# Nanobody mutations against a bacterial uroporphyrin-III C-methyltransferase

The nanobody covered a mostly helical surface of bacterial uroporphyrin-III C-methyltransferase, where nonpolar side chains lay among glutamines and a few charged residues, with a short loop alongside.

Target sequence: MQIKIERIYTKPIDTDGYRILVDRLWPRGISKINAQLDQWCKEIGPSTELRKWFNHEVPKYPEFKQRYLTELNQNVTLPSFLQLVQEHLKTENVILLFGAKDEKHNQAVVLQEYIQSQS

Starting nanobody (VHH): QVQLQESGGGLVQPGGSLRLSCAASGFTVDDYLMSWVRQAPGEGREWVSSIGPKGGRIWYADSVKGRFTIARDNVKNTLYLLMDSLKSDDTAVYYCAKVDTRRSGPFEHYWGQGTQVTVSS

Predicted starting complex, target first:
Amino acid sequence: MQIKIERIYTKPIDTDGYRILVDRLWPRGISKINAQLDQWCKEIGPSTELRKWFNHEVPKYPEFKQRYLTELNQNVTLPSFLQLVQEHLKTENVILLFGAKDEKHNQAVVLQEYIQSQS
Amino acid sequence: QVQLQESGGGLVQPGGSLRLSCAASGFTVDDYLMSWVRQAPGEGREWVSSIGPKGGRIWYADSVKGRFTIARDNVKNTLYLLMDSLKSDDTAVYYCAKVDTRRSGPFEHYWGQGTQVTVSS
């Protein structure tokens, strides 16, 4: 089974997998019911400081990635998140959801790459 | 009643070794994700290593890979951290944690009291 990435606002909703939101803050303009999440793992998201510093600026993405990986390696939630993802991948896809408009430069992309490097 | 009691800390020279123990009661350590976390003076808590339920995967923070080994003894219901090649940067209070990952929502952590490790020349 594979790891997919989808913006939480994308329609139609992809229900072919276990749906995990990896934003620290709840995305505006979507209810919990309409999001159809299986899990909101906000603690895995980048720190508020790092998110505000990055501010969606694409030229900062290489440094954002390195700083976020540093945060992950110290994050007490990381092993719990990896355990959850690995267990679900045995039987289904896992869909990492994010709110940012830039689908190529965000924390979900970093997490997908990180998880794939652990296999 | 969930209880976690760490022991085995102490003063050691750089390059030395220690074995930390975490005796658990009120639950079976093999059924849960178990973690070691440390906190240096004036710093936030830092994840060190985890072991998944029922001989699941083992994870290490990059800062300890190749030097530390996490292990579990199901007969004694005890979690271990074997620390080799200790450095001054490893000086911290080390905590054992039980993590419940089977619920919807935020993960729940249960902590022990901690054991002090001091690495100094």
């Amino acid at each position: 089974m594979q790891i997919k990435i989808e913006r939480i606002y994308t329609k139609p909703i992809d229900t072919d997998g276990y749906r995990i939101l990896v934003d620290r803050l709840w995305p505006r303009g979507i209810s919990k019911i309409n999001a159809q999440l299986d899990q909101w793992c906000k603690e895995i998201g980048p720190s508020t400081e790092l998110r505000k510093w990055f501010n969606h600026e694409v030229p900062k993405y290489p440094e954002f990635k390195q700083r976020y990986l540093t945060e992950l390696n110290q994050n007490v939630t990381l092993p719990s998140f990896l355990q959850l993802v690995q267990e679900h991948l045995k039987t289904e896809n896992v869909i990492l959801l994010f709110g940012a408009k830039d689908e190529k430069h965000n924390q979900a992309v970093v997490l997908q790459e990180y998880i794939q490097s652990q296999s | 009643q969930v209880q976690l009691q760490e022991s085995g800390g102490g003063l050691v020279q750089p390059g030395g070794s220690l074995r930390l123990s975490c005796a658990a009661s009120g639950f079976t350590v093999d059924d849960y994700l178990m973690s070691w976390v440390r906190q240096a003076p004036g710093e936030g808590r830092e994840w060190v290593s985890s072991i998944g339920p029922k001989g699941g995967r083992i994870w290490y923070a990059d800062s300890v890979k190749g030097r530390f080994t996490i292990a579990r003894d199901n007969v004694k219901n005890t979690l271990y951290l074997l620390m080799d090649s200790l450095k001054s940067d490893d000086t911290a209070v080390y905590y054992c944690a039980k993590v419940d990952t089977r619920r919807s929502g935020p993960f729940e952590h249960y902590w022990g009291q901690g054991t002090q490790v001091t690495v100094s020349s």

Every structure and binding outcome here was predicted by modeling, not measured. Residues are numbered sequentially along each chain, without an antibody numbering scheme.

In the starting model, the binder's framework met target N73, Q74, V76 and P79, while CDR1 and CDR2 covered P79, S80, L82 and Q83. CDR3 spanned the helix and the loop at target Q39 and C41. Each mutant was built from and compared with the baseline, the best design up to that point.

## F107Q

F107Q in CDR3 caused a large predicted loss of affinity. The phenylalanine had nestled against target C41, T77, S80, F81 and L84, and the mutant had no reliable pose. A flexible, polar amide was probably a poor substitute for a ring in this largely nonpolar patch.

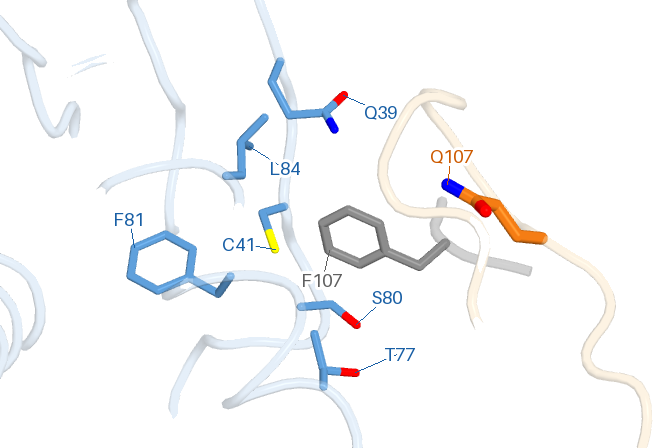
F107Q overlaid on the earlier pose near target C41, F81 and L84, with the old side chain gray, the new one orange and target residues blue. Each close-up shows one of several predicted models, with close polar atoms joined by dashes; the text follows the consensus of the predictions, so the two can differ.

## G105D

Predicted affinity decreased with G105D in CDR3. The glycine backbone had hydrogen-bonded to target Q39, whereas the mutant could not be placed confidently. A side chain here may have hindered that close approach.

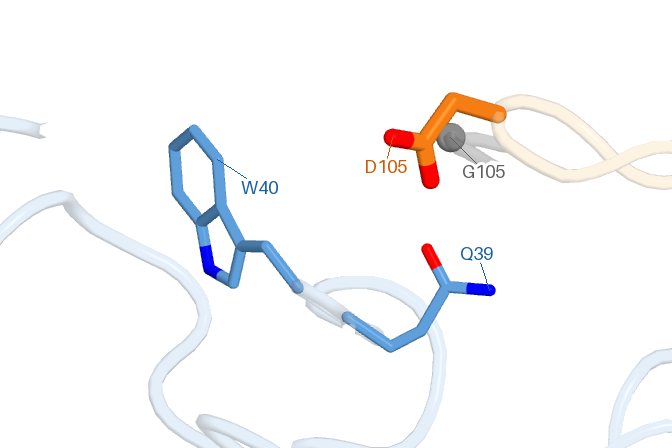
G105D beside target Q39 and W40.

## H109M

The CDR3 mutation H109M was strongly disfavored by the calculation. Histidine had only grazed target V76, and methionine gave no dependable pose. A flexible nonpolar chain apparently did not suit this spot.

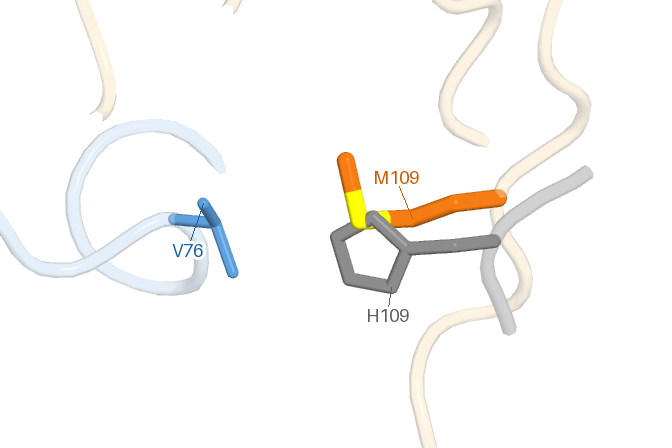
H109M beside target V76.

## R57L

With R57L in CDR2, predicted affinity fell sharply. Arginine had brushed target Q86 and Q118, and the mutant's placement was uncertain. Leucine's side chain cannot hydrogen-bond to these amides, although such light contacts hardly explained the size of the loss.

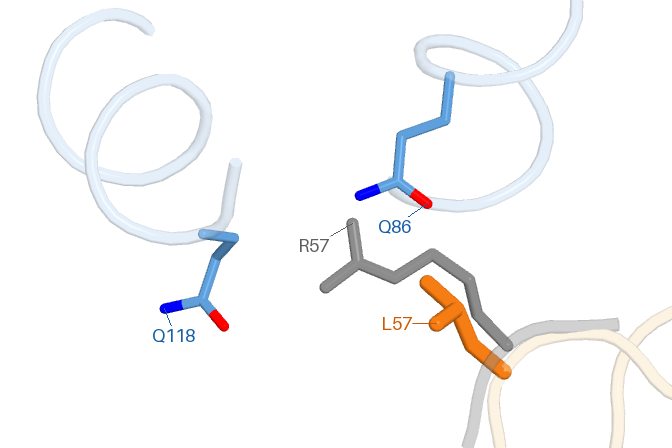
R57L near target Q86 and Q118.

## H109F

H109F in CDR3 increased predicted affinity and became the baseline. Where histidine had grazed target V76, phenylalanine packed against it, and binder P53 gained contact with target Q83. Given the methionine result, a rigid nonpolar ring seemed to suit this valine better than hydrophobicity alone.

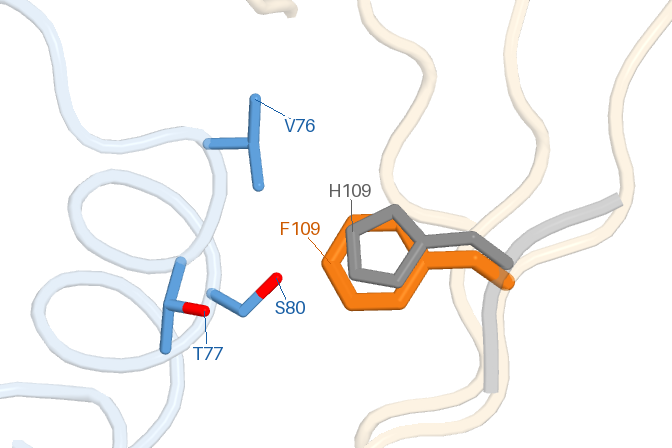
H109F with target V76, T77 and S80.

## R57F, R102G, S104G and P106S

Combining R57F in CDR2 with R102G, S104G and P106S in CDR3 produced a large predicted loss. In the new baseline, R57 lay against target Q86 and Q118 and hydrogen-bonded to the Q118 backbone. F57 kept only Q86, and G104 gave up a light touch on target Q39.

Elsewhere, binder W47 lost its backbone hydrogen bond with target Q74, while binder T101 and F107 left target S80 and L84, respectively. No single mutation could be blamed.

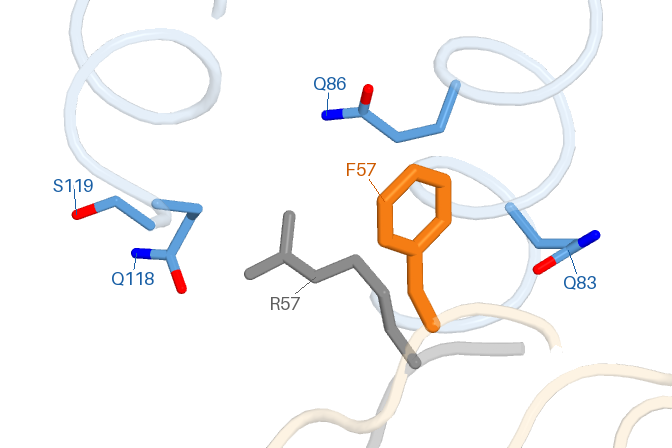
R57F with target Q83, Q86, Q118 and S119.

## G56N, D100E, R103P and S104G

The calculation strongly disfavored G56N in CDR2 together with D100E, R103P and S104G in CDR3. Of the original residues, only S104 had reached the target, lightly at Q39, and no trustworthy pose emerged. Proline and glycine might have reshaped CDR3, but the contacts did not identify a cause.

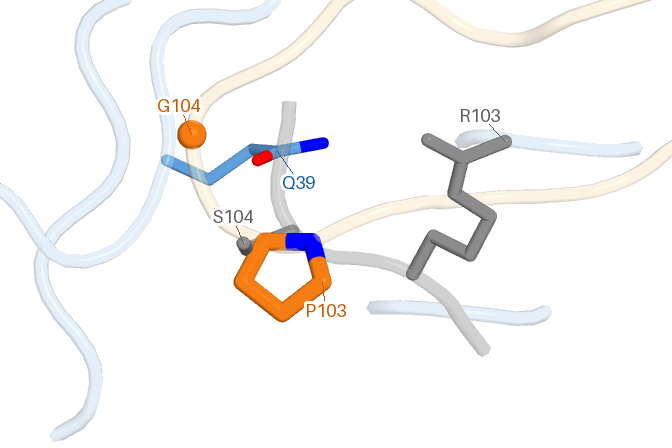
S104G and R103P overlaid on the earlier pose near target Q39.

## S35G, S50A, G105E and F107V

Predicted affinity dropped steeply with S35G, S50A, G105E and F107V, spread across all three CDRs. A50 preserved packing against target P79, which G35 no longer touched. E105 lost the backbone bond to target Q39, and V107 merely skimmed target S80. Framework contacts with target N73 and Q74 also dwindled. Valine was probably too small to replace the ring, though its effect was not isolated.

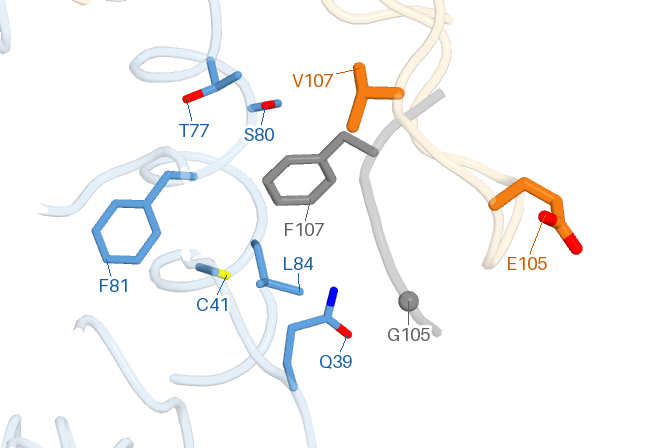
F107V and G105E with target Q39, C41, S80, F81 and L84.

## R102L

R102L in CDR3 gave a large predicted loss. Arginine had no persistent target contact, and leucine only brushed target E87. These contacts left the result unexplained.

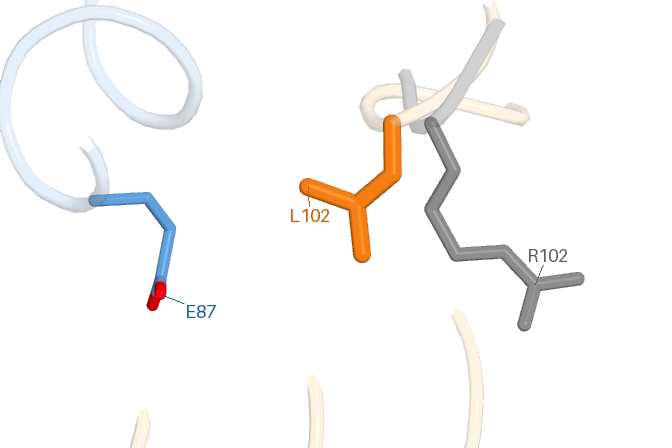
R102L near target E87.

## S35D, S50E, R57K and G105N

The mutant carrying S35D, S50E, R57K and G105N was heavily disfavored in the calculation. Both serines had bordered target P79, while R57 and G105 had hydrogen-bonded to target Q118 and Q39, respectively. The mutant had no reliable pose. Burying two carboxylates beside a proline could have been costly, as could disturbing either bond.

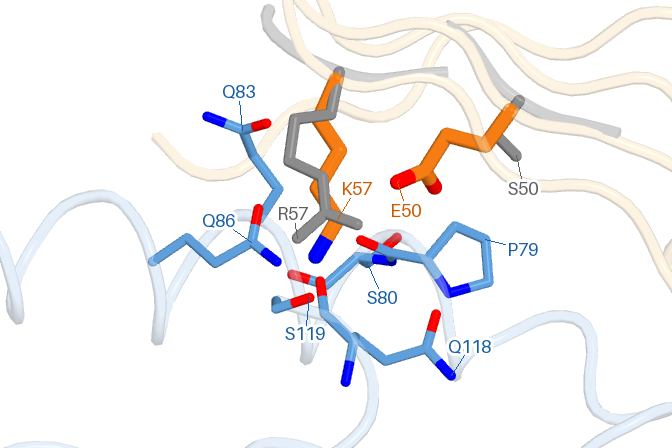
R57K and S50E overlaid on the earlier pose near target P79, Q83, Q86 and Q118.

## R103S

A large decrease in predicted affinity followed R103S in CDR3. Arginine had made no consistent target contact, and the mutant could not be positioned with confidence. An indirect effect on loop shape or charge was possible, but the contacts offered no explanation.

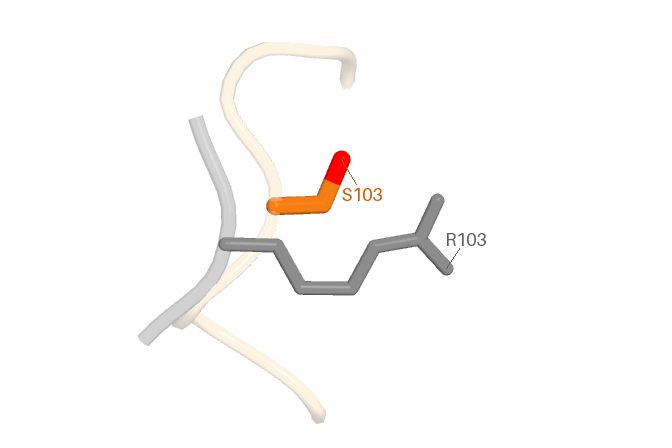
R103S, with no target residue close enough to draw.

## K54G, D100E, S104G and F109H

K54G, D100E, S104G and the reversion F109H together brought a large predicted loss. G104 formed backbone hydrogen bonds with target D38 and Q39, binder R103 gained a salt bridge to D38, and binder R57 bonded to target Q86. However, H109 only grazed target V76 and T77, and binder P53 and T101 lost their packing. The added polar contacts apparently did not make up for the other changes.

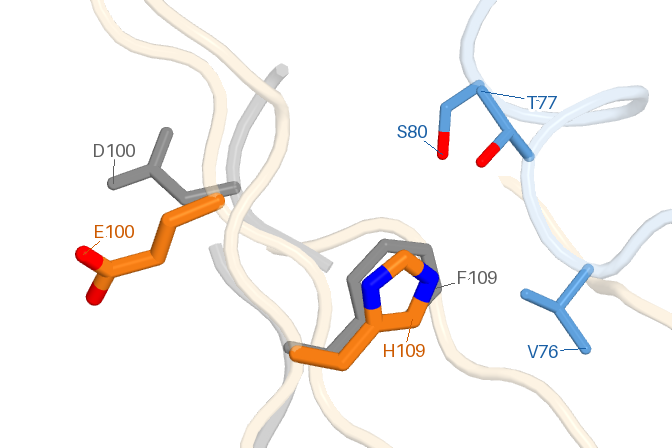
F109H and D100E with target V76, T77 and S80.

## V29I, R57F, R103S and S104D

Predicted affinity decreased greatly with V29I, R57F, R103S and S104D. R57 had engaged target Q86 and Q118, and S104 had brushed target Q39, but the new contacts could not be established. R103S had been disfavored alone and may have contributed.

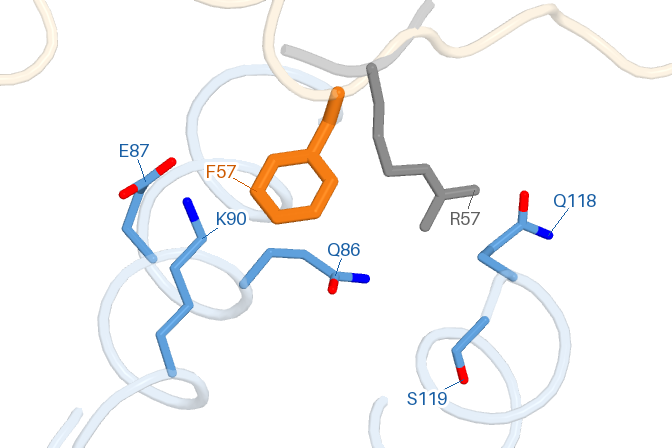
R57F near target Q86, E87, K90 and Q118.

## S104Q

On its own, S104Q in CDR3 was strongly disfavored by the calculation. Serine's faint contact with target Q39 gave way to an uncertain pose. So slight a contact did not account for the loss.

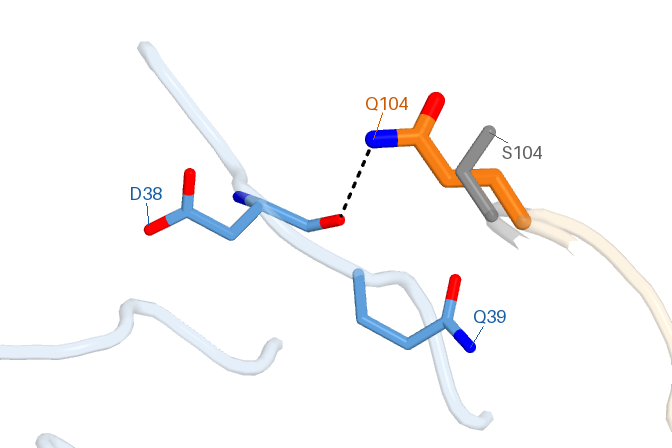
S104Q beside target D38 and Q39.

## P106S

P106S in CDR3 lowered predicted affinity sharply. Proline had no lasting target contact, whereas serine lightly touched target W40 and E43. Binder W47 lost its backbone bond with target Q74, and binder D62 lost both bonding and packing with target N73. In this baseline, the loop change seemed to shift how the framework sat.

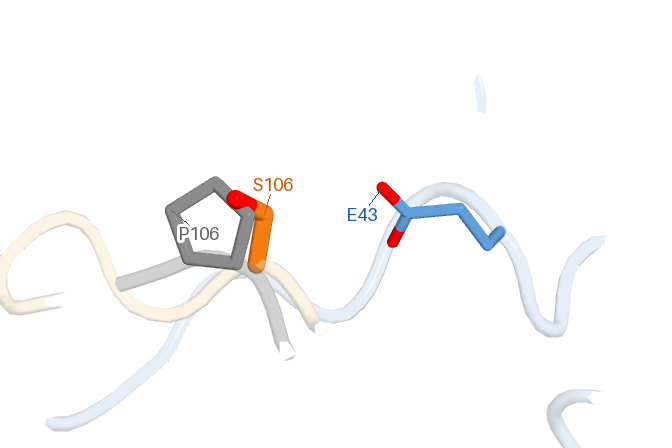
P106S near target E43.

## G56D, D100E, S104Q and P106S

Combining G56D, D100E, S104Q and P106S produced a predicted gain, and all four joined F109 in the baseline. Unlike glycine, D56 in CDR2 hydrogen-bonded to target Q83, though it sat near the like-charged target E87. Binder R57 exchanged its bond to the target Q118 backbone for one to Q83 and a salt bridge with E87. Binder L33 moved from target S80 to Q83, and binder T101 also left S80.

In CDR3, E100 made no steady contact, Q104 brushed target Q39 and W40, and S106 brushed target W40 and E43. The polar network around Q83 plausibly helped, but no mutant isolated G56D. S104Q and P106S had each been strongly disfavored alone, so their effects appeared to depend on context.

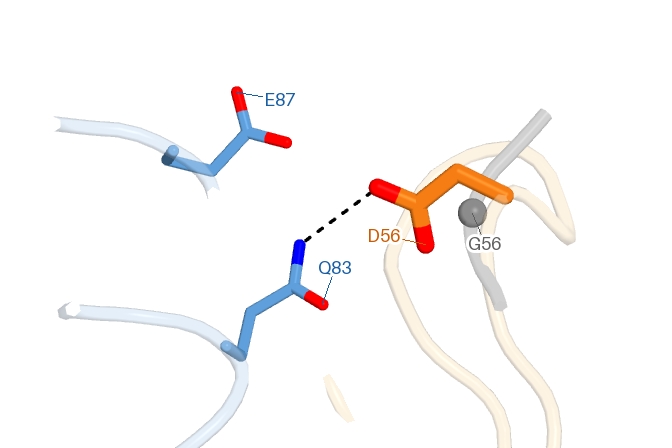
G56D with target Q83 and E87.

## Q104L

Q104L in CDR3 left predicted affinity essentially unchanged, and Q104 was retained. Glutamine had skimmed target Q39 and W40, whereas L104 lay against target L37, D38 and Q39 and bonded to Q39 through its backbone. More contact at this edge brought no computed advantage.

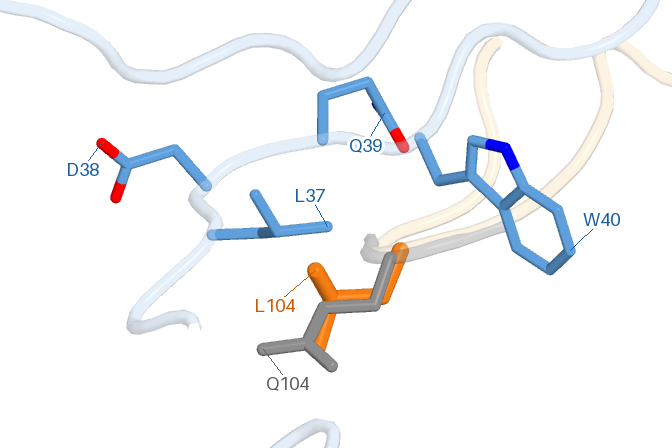
Q104L with target L37, D38, Q39 and W40.

## R57N

The calculation was about neutral toward R57N in CDR2, so R57 stayed. Asparagine kept a hydrogen bond to target Q83 and added one to Q86, while binder L33 shifted back from target Q83 to S80. The salt bridge to target E87 disappeared, but so did the positive charge near target K90. These changes may have roughly cancelled.

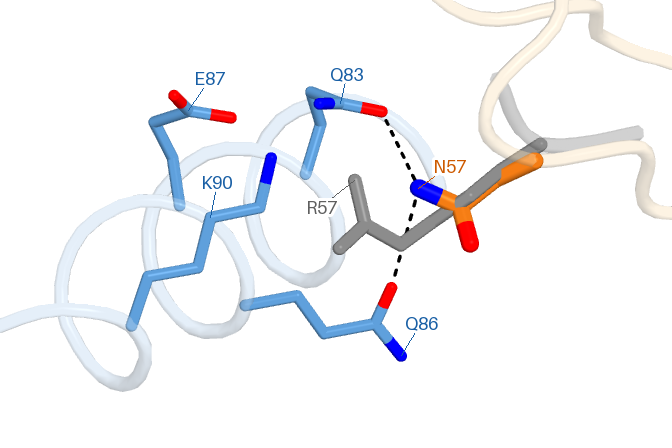
R57N with target Q83, Q86, E87 and K90.

## R102T

R102T in CDR3 decreased predicted affinity and was not kept. Both arginine and threonine only grazed target Q39, so the contacts did not reveal why arginine was preferred.

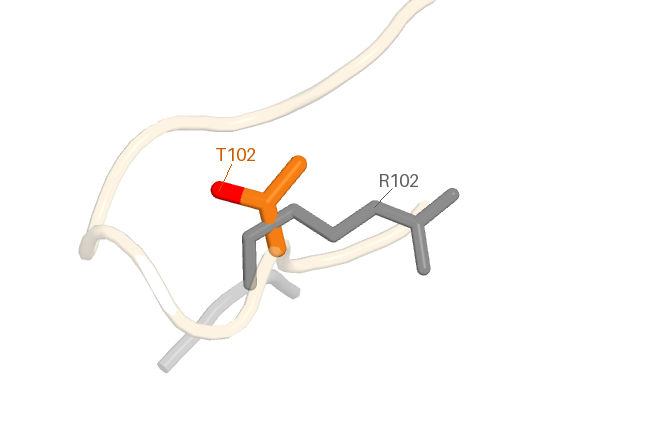
R102T, with no target residue near enough to show.

## The final design

The best design carried G56D, D100E, S104Q, P106S and H109F. It showed a large predicted gain over the start, and its interface was modeled with confidence.

Final sequence: QVQLQESGGGLVQPGGSLRLSCAASGFTVDDYLMSWVRQAPGEGREWVSSIGPKGDRIWYADSVKGRFTIARDNVKNTLYLLMDSLKSDDTAVYYCAKVETRRQGSFEFYWGQGTQVTVSS

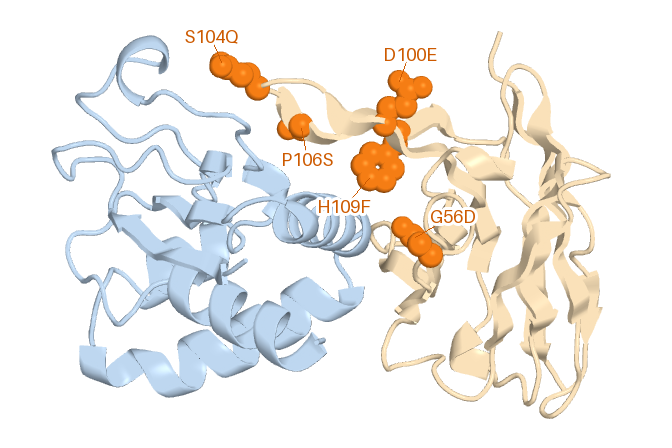
The final complex, with the target pale blue, the binder pale orange and side chains that differ from the start as orange spheres.

## What the predictions favored

The predictions favored aromatic rings at two binder positions: F107 against target C41, T77, S80, F81 and L84, and F109 against target V76. Glycine was preferred at binder position 105, where the backbone bonded to target Q39. Binder L33, V37, E46, W47, P53, W59 and D62 covered the target from N73 to Q83, although alternatives there were never tested.

Near target Q83, Q86 and E87, hydrogen-bonding side chains appeared to fit best. The favored combination included binder D56, alongside which arginine and asparagine served about equally at 57.

The calculations argued against glutamine at binder position 107, methionine at 109, aspartate at 105 and nonpolar residues at 57. Acidic residues beside target P79 were also suspect, though tested only in combination. Replacing binder R102 or R103 was disfavored despite their scant contacts, and Q104 and S106 were favored only as a set with D56 and E100.